# Editing a minibinder against a cyanobacterial DUF985 protein

A surface that mixes oily and charged side chains poses a chemical problem: a binder must cover the nonpolar parts without stripping water from charges it cannot pair. The site considered here, on a DUF985 domain-containing protein from Cyanophyceae, is such a surface, with prolines, phenylalanines and leucine lying among glutamates and arginines. The binder is a helical minibinder of 86 residues. All structures and outcomes below come from computational prediction and evaluation of the interface, not from measurement.

Target sequence: MNPQEVIQRWQLQPHPEGGYYREIYRSPLEVSLGQEPYNACTHIYWVLSQGDFSAWHRVRQGDEIWHWYGGDPLELHTLGRGGQPNYQCRIISGENPCGVVAQGVWQAAQLVAGGRWVWCGCTVSPGFSFARFDLGERAQLLREFPDQRDLITQLTRS

Starting binder: SELSVDEAAEKLEEAAKAGDWRGFLRIMNYLYKIARRNGFTKEDLKEFDEFMEKLVEYYYEEGKKPELIRLVKEFIEFLKRRLARQ

Backbone model:
Amino acid sequence: MNPQEVIQRWQLQPHPEGGYYREIYRSPLEVSLGQEPYNACTHIYWVLSQGDFSAWHRVRQGDEIWHWYGGDPLELHTLGRGGQPNYQCRIISGENPCGVVAQGVWQAAQLVAGGRWVWCGCTVSPGFSFARFDLGERAQLLREFPDQRDLITQLTRS
Amino acid sequence: SELSVDEAAEKLEEAAKAGDWRGFLRIMNYLYKIARRNGFTKEDLKEFDEFMEKLVEYYYEEGKKPELIRLVKEFIEFLKRRLARQ
């Protein structure tokens, strides 16, 4: 199994934050949070190859669960948990296959050093929409999280 | 100073033509906030999300730029019609 086989088999396309993805499920069950409409959940396949990364981003009003399916370990970085200027890193791998990012928390991801590729699933509940997706801007993140300058610079695209 | 809907529409089309993903997403999120502030119903916001999904899909597909531009124009017309109810 290699990344090109997964991308081709499941017809994955480039993701705005990085890597390749495809939405494989969107629940037709509708829920509401205030006035906003949601599907109850969504699930994607996501693949990252050497030389790329998942740039800092956040999902507003949706928790995200990462599921490791295969390949090499992934570093999942988070900032701003519980509204605090904190940082955590979790390794997602065959030995530790699940990571949770609460709604509104900034997240970024990259292969561990020496890794070649990884295949994950990502579940968002309530379901994902790009209307509630923020791609992190370097200057803004550096102002909010000055203690993580190197990682923010490394994992933003501009 | 807030962008007018016409100004945002121009910027959205420009971003689509230029392949400027960050600009495109920023304008879409701005327009979503405008829609929420201006009394869009739950059904209106659902339709907005459906446009958003299609716009993002076409943004990344090779050979779909003419369709993307047409869909941006349809989206702007939808948005203006709903705002005119205010």

The binder meets the target with its second and third helices. At the start, its W21, L25, M52 and V56 surround the target's loop residue F130, while its R26, R36, K46, D49 and E53 form salt bridges. Each round edits the current lead, the best design so far, and is compared with it.

## Round 1: M52D

M52D, in helix 3, is predicted to diminish binding sharply. The methionine packs against target F130, whereas the aspartate variant cannot be placed reliably on the target. A short, charged side chain probably pays heavily for losing water beside an aromatic ring. The starting design remains the current lead.

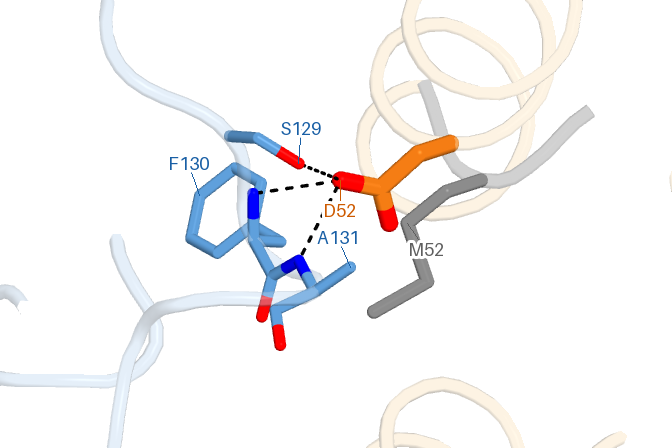
M52D near target S129, F130 and A131, with the old side chain in gray, the new one in orange and target residues in blue. Throughout, dashed lines are the polar contacts of just the one model drawn; some don't hold up in repeat predictions, and the text doesn't count them.

## Round 2: W21F and R36K

With W21F and R36K, both in helix 2, predicted affinity increases. The smaller phenylalanine keeps tryptophan's contact with target P16 but loses that with F130. Lysine, like arginine, lies against target E36 and forms a salt bridge with it. Elsewhere, binder N29 loses a backbone hydrogen bond and binder E53 its salt bridge. These contacts do not explain the gain, and neither edit can be credited alone. Both are carried forward.

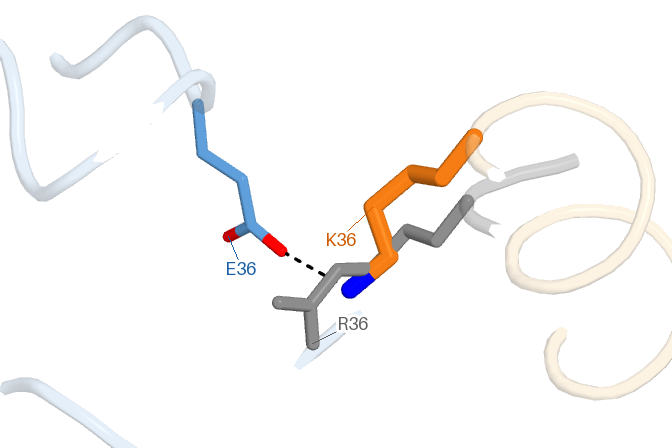
R36K beside target E36.

## Round 3: L25K and K36R

Predicted binding is reduced by L25K and K36R in helix 2. The lead's L25 rests on target F130 and F133 and its K36 pairs with target E36, but the variant has no dependable bound arrangement. Since the starting design accommodates R36, the likelier cause is lysine's charge arriving between aromatic rings. Neither edit is kept.

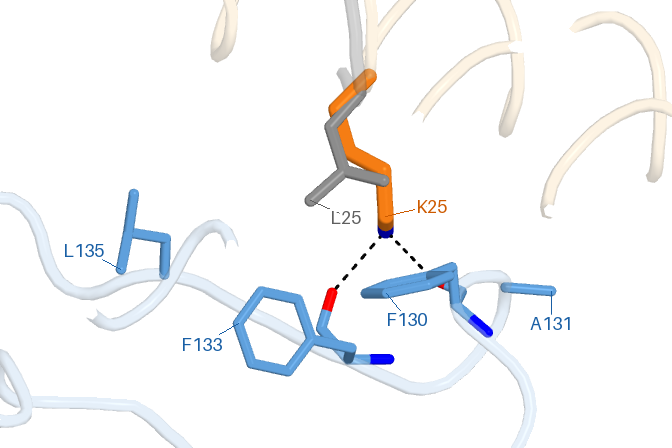
L25K near target F130, A131, F133 and L135.

## Round 4: R22A

R22A, in helix 2, leaves predicted binding essentially unchanged. The arginine hydrogen-bonds to target S158 and the G136 backbone and lies against E137; alanine only grazes L135 and S158. Meanwhile, binder N29 gains hydrogen bonds to target R60 and the F133 backbone, and binder E53 regains its salt bridge to target R26. These may compensate, or the arginine may contribute little. The lead retains R22.

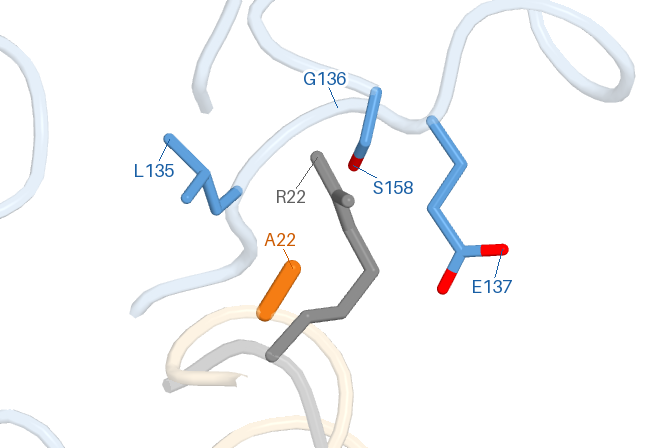
R22A near target L135, G136, E137 and S158.

## Round 5: R22H and Y32H

Placing histidines in helix 2, through R22H and Y32H, has no appreciable effect on predicted affinity. H22 preserves arginine's hydrogen bonds and touches target L135 and E137, while H32 covers target A131 as tyrosine does. Binder E53 regains its salt bridge, and binder K46 leaves target P37. The polar rings appear to be adequate substitutes, but the lead stays as it is.

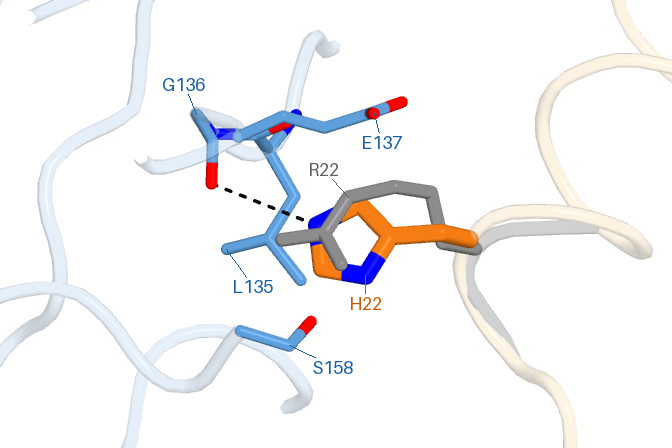
R22H alongside target L135, G136, E137 and S158.

## Round 6: R22I and E57A

Predicted binding is about the same with R22I in helix 2 and E57A in helix 3. Isoleucine cannot make arginine's side-chain hydrogen bonds and instead leans on target L135 and E137. E57 only brushes target Q13, and alanine has no persistent contact. The result again suggests that this lead can do without the hydrogen bonds at position 22. The edits are not adopted.

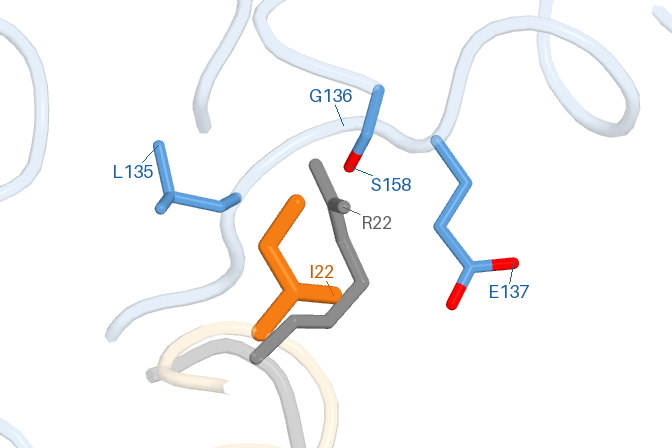
R22I with target L135, G136, E137 and S158.

## Round 7: E13L and E57M

E13L in helix 1 and E57M in helix 3 together make little difference to predicted binding. Binder position 13 has no lasting target contact as either residue, and M57 skims target Q13 just as glutamate does. Although binder N29 recovers its hydrogen bond to the target's F133 backbone, the added nonpolar side chains seem to find little to cover. The current lead stands.

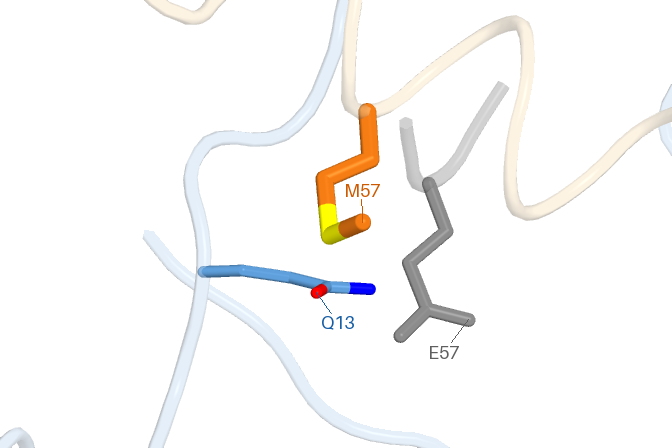
E57M near target Q13.

## Round 8: Y32M and K36Y

Predicted affinity decreases steeply with Y32M and K36Y, a turn apart on helix 2. In the lead, Y32 covers target A131 and K36 pairs with target E36; the variant yields no trustworthy complex. Losing the positive charge, losing the ring at position 32 or crowding by the new tyrosine could each contribute. Both edits are discarded.

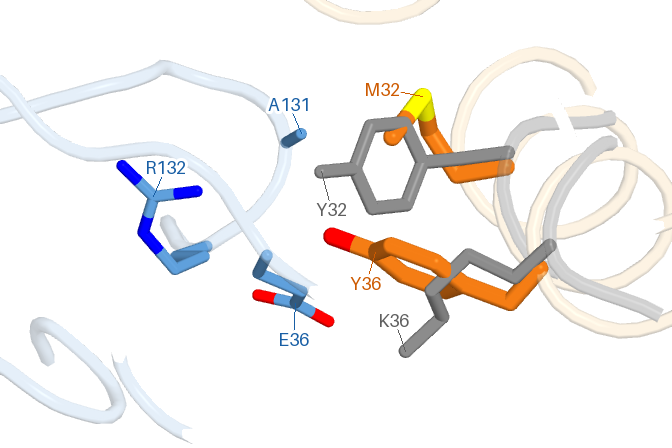
Y32M and K36Y, with the variant laid onto the earlier design's pose, near target E36, A131 and R132.

## Round 9: E53P

E53P, in helix 3, is predicted to diminish binding. In the lead, the glutamate sits near the like charge of target E23, so removing it might seem helpful, yet the proline variant's position on the target is uncertain. Proline lacks the amide hydrogen that a helix needs and may distort the segment carrying binder M52 and V56. E53 stays.

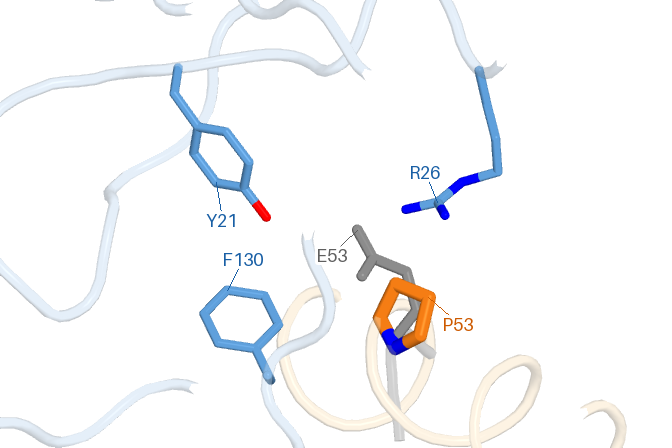
E53P near target Y21, R26 and F130.

## Round 10: L25F

Predicted binding is improved by L25F in helix 2. Phenylalanine meets the same target residues as leucine, F130 and F133, while binder N29 loses contact with target A131. The ring may fit this aromatic patch more closely, though the unchanged partners do not establish why. This variant becomes the current lead.

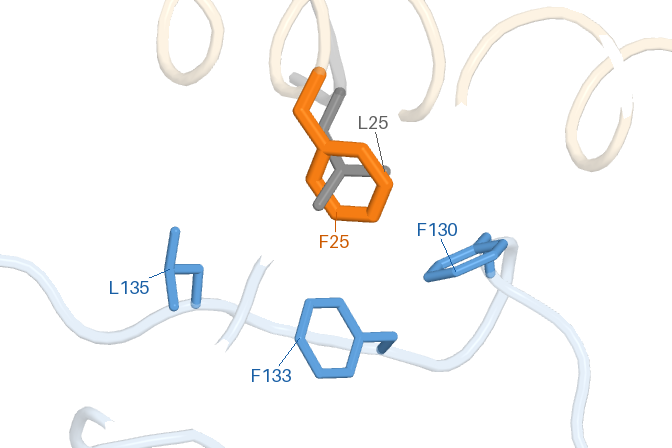
L25F against target F130, F133 and L135.

## Round 11: R22L and K46N

Combining R22L in helix 2 with K46N in helix 3 causes a large decrease in predicted affinity. The lead's R22 hydrogen-bonds along target L135, G136 and S158, and its K46 touches target P37 and forms a salt bridge with E30. No reliable pose emerges for the variant. Earlier tolerance at position 22 points toward the lost lysine, but the lead has since changed and K46N is not tested alone. Neither edit is retained.

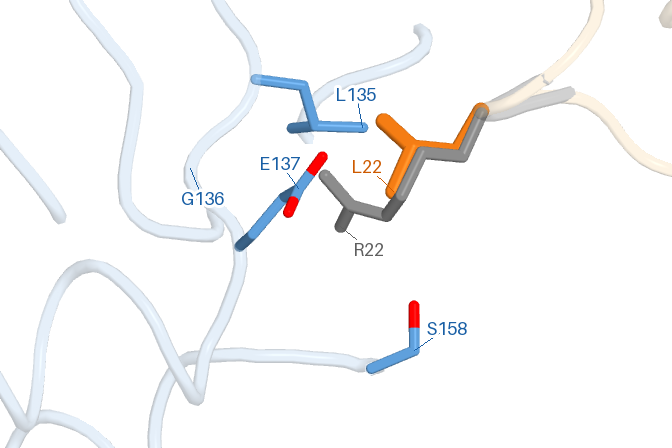
R22L, with the variant laid onto the earlier design's pose, near target L135, G136, E137 and S158.

## Round 12: F25I

F25I, in helix 2, is predicted to boost binding. Isoleucine keeps contact with target F130 and F133, so an aromatic ring is evidently not required. Nearby, binder R22 trades its hydrogen bonds to the target's L135 and G136 backbone for one to P16, approaching the like-charged R157, and binder F21 leaves L135. The branched side chain may let the helix settle differently, suggesting that shape matters more than size. I25 is carried forward.

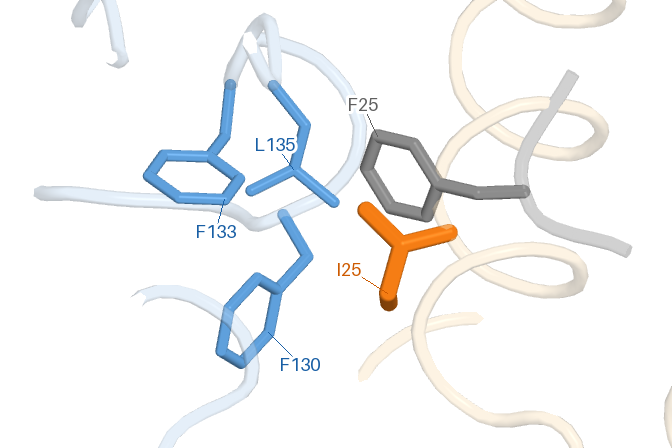
F25I against target F130, F133 and L135.

## Round 13: R26K and Y60L

With R26K in helix 2 and Y60L in helix 3, predicted binding is reduced. Lysine still touches target L135 but loses arginine's hydrogen bond to that backbone and its salt bridge to E137. Tyrosine packs against target Q13 and Y21 and hydrogen-bonds to Y21 and the P14 backbone; leucine keeps only the Q13 contact. Either set of losses could be responsible, and the lead is unchanged.

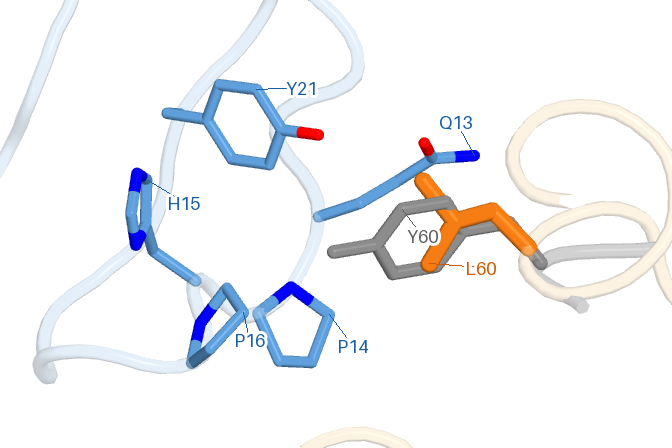
Y60L near target Q13, P14, H15, P16 and Y21.

## Round 14: F48D and V56N

F48D and V56N, both in helix 3, are predicted to diminish binding severely. The lead's F48 lies against target A131 and its V56 against F130, while the variant finds no convincing placement. Both edits put polar groups where nonpolar ones cover the target's loop, which probably costs hydration and may also destabilize the binder. They are dropped.

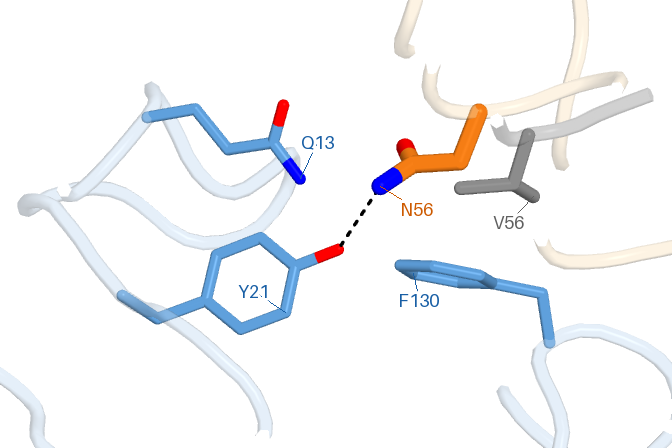
V56N near target Q13, Y21 and F130.

## Round 15: K42Y and D49M

Predicted affinity increases with K42Y and D49M in helix 3. The lysine hydrogen-bonds to target S32 and touches Q35 and P37; tyrosine spreads across E30, S32, Q35, E36 and P37 and hydrogen-bonds to E30. Methionine gives up aspartate's salt bridge with target R132 and packs on A131, which binder F48 now leaves. Binder F21 also regains target F130. Broader packing plausibly outweighs the lost ion pair, although the edits' shares cannot be separated. Both enter the current lead.

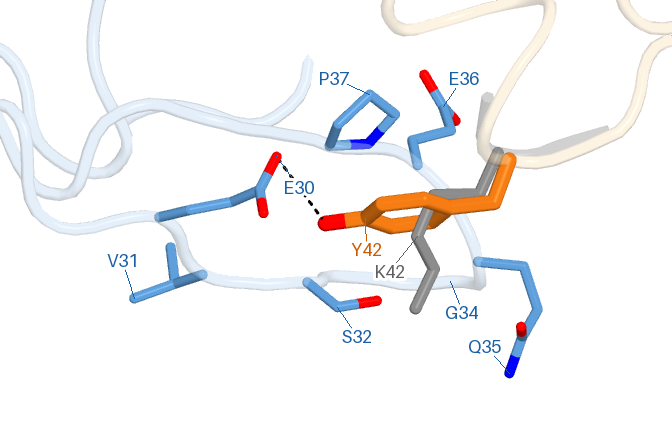
K42Y along target E30, V31, S32, G34, Q35, E36 and P37.

## Round 16: V56I and Y60I

The helix 3 pair V56I and Y60I greatly reduces predicted binding. I56 contacts target F130 as valine does, and I60 still touches target Q13 and Y21, but tyrosine's hydrogen bonds disappear. Binder R22 and R26 also lose hydrogen bonds to the target backbone. The missing hydroxyl is a plausible cause, though extra bulk at position 56 could also shift the interface. The lead keeps V56 and Y60.

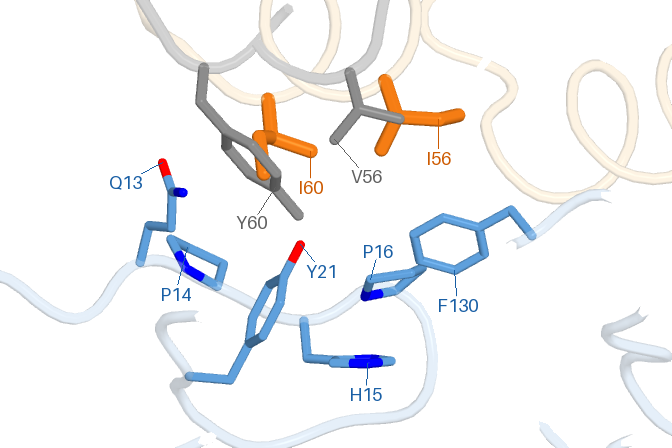
Y60I and V56I near target Q13, P14, H15, P16, Y21 and F130.

## Round 17: Y42F and E53D

Y42F and E53D, in helix 3, lower predicted affinity. Without the hydroxyl, F42 loses the hydrogen bond to target E30 and its packing on E30 and Q35, retaining S32, E36 and P37. The shorter D53 no longer reaches target R26 for a salt bridge. Each conservative edit removes a polar interaction, so either may account for the decline. Neither is kept.

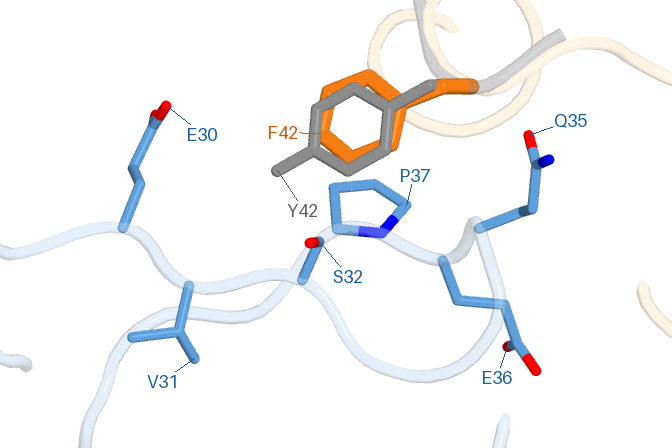
Y42F beside target E30, V31, S32, Q35, E36 and P37.

## Round 18: R26K

On its own, R26K in helix 2 leaves predicted binding effectively unchanged. Lysine maintains the salt bridge to target E137 but gives up arginine's packing and backbone hydrogen bond with L135. This points toward Y60L as the main liability in round 13, although the lead differed then and lysine lost the salt bridge there. R26 is retained.

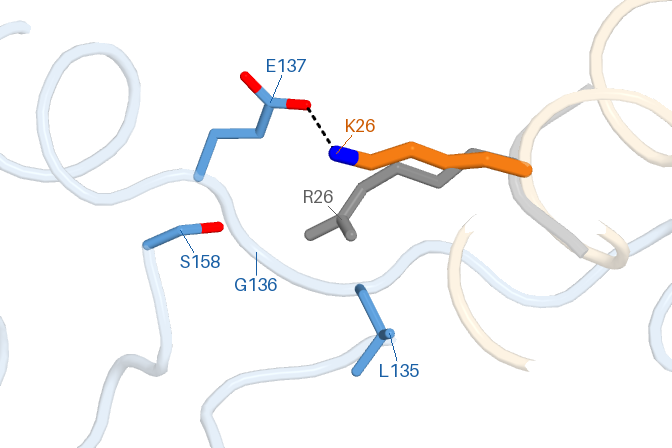
R26K near target L135, G136, E137 and S158.

## The resulting design

The best design is that of round 15, carrying W21F, L25I, R36K, K42Y and D49M. Its predicted binding is greatly improved over the start, and its interface is modelled with confidence.

Final binder: SELSVDEAAEKLEEAAKAGDFRGFIRIMNYLYKIAKRNGFTYEDLKEFMEFMEKLVEYYYEEGKKPELIRLVKEFIEFLKRRLARQ

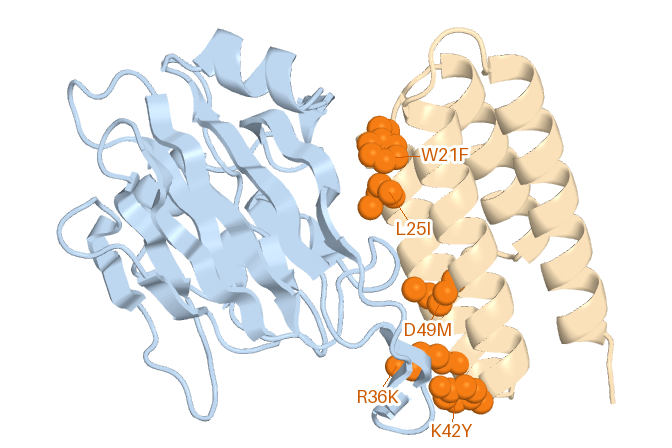
The whole final complex, with the target in pale blue, the binder in pale orange and side chains that differ from the start as orange spheres.

## What this target wants from a binder

The predictions favor a nonpolar cover for target F130 and A131, supplied by binder F21, I25, M49, M52 and V56. At position 25, isoleucine is preferred to phenylalanine, and phenylalanine to leucine. On the flanks, they favor tyrosines that both pack and hydrogen-bond: binder Y42 against the target stretch from E30 to P37, and binder Y60 against target Q13, P14 and Y21.

Around this core, the favored design matches charges, pairing binder K36 with target E36, binder K46 with target E30, binder R26 (or lysine) with target E137, and binder E53 with target R26. Binder position 22 accepts alanine, histidine or isoleucine in an earlier lead, and the edits tried at 13 and 57 offer no predicted gain.

The predictions most directly disfavor aspartate at position 52 and proline at 53. Evidence from paired edits also argues against other charged or polar residues facing the F130 loop, against replacing the tyrosines at 42 and 60, and against removing the positive charges at 36 and 46.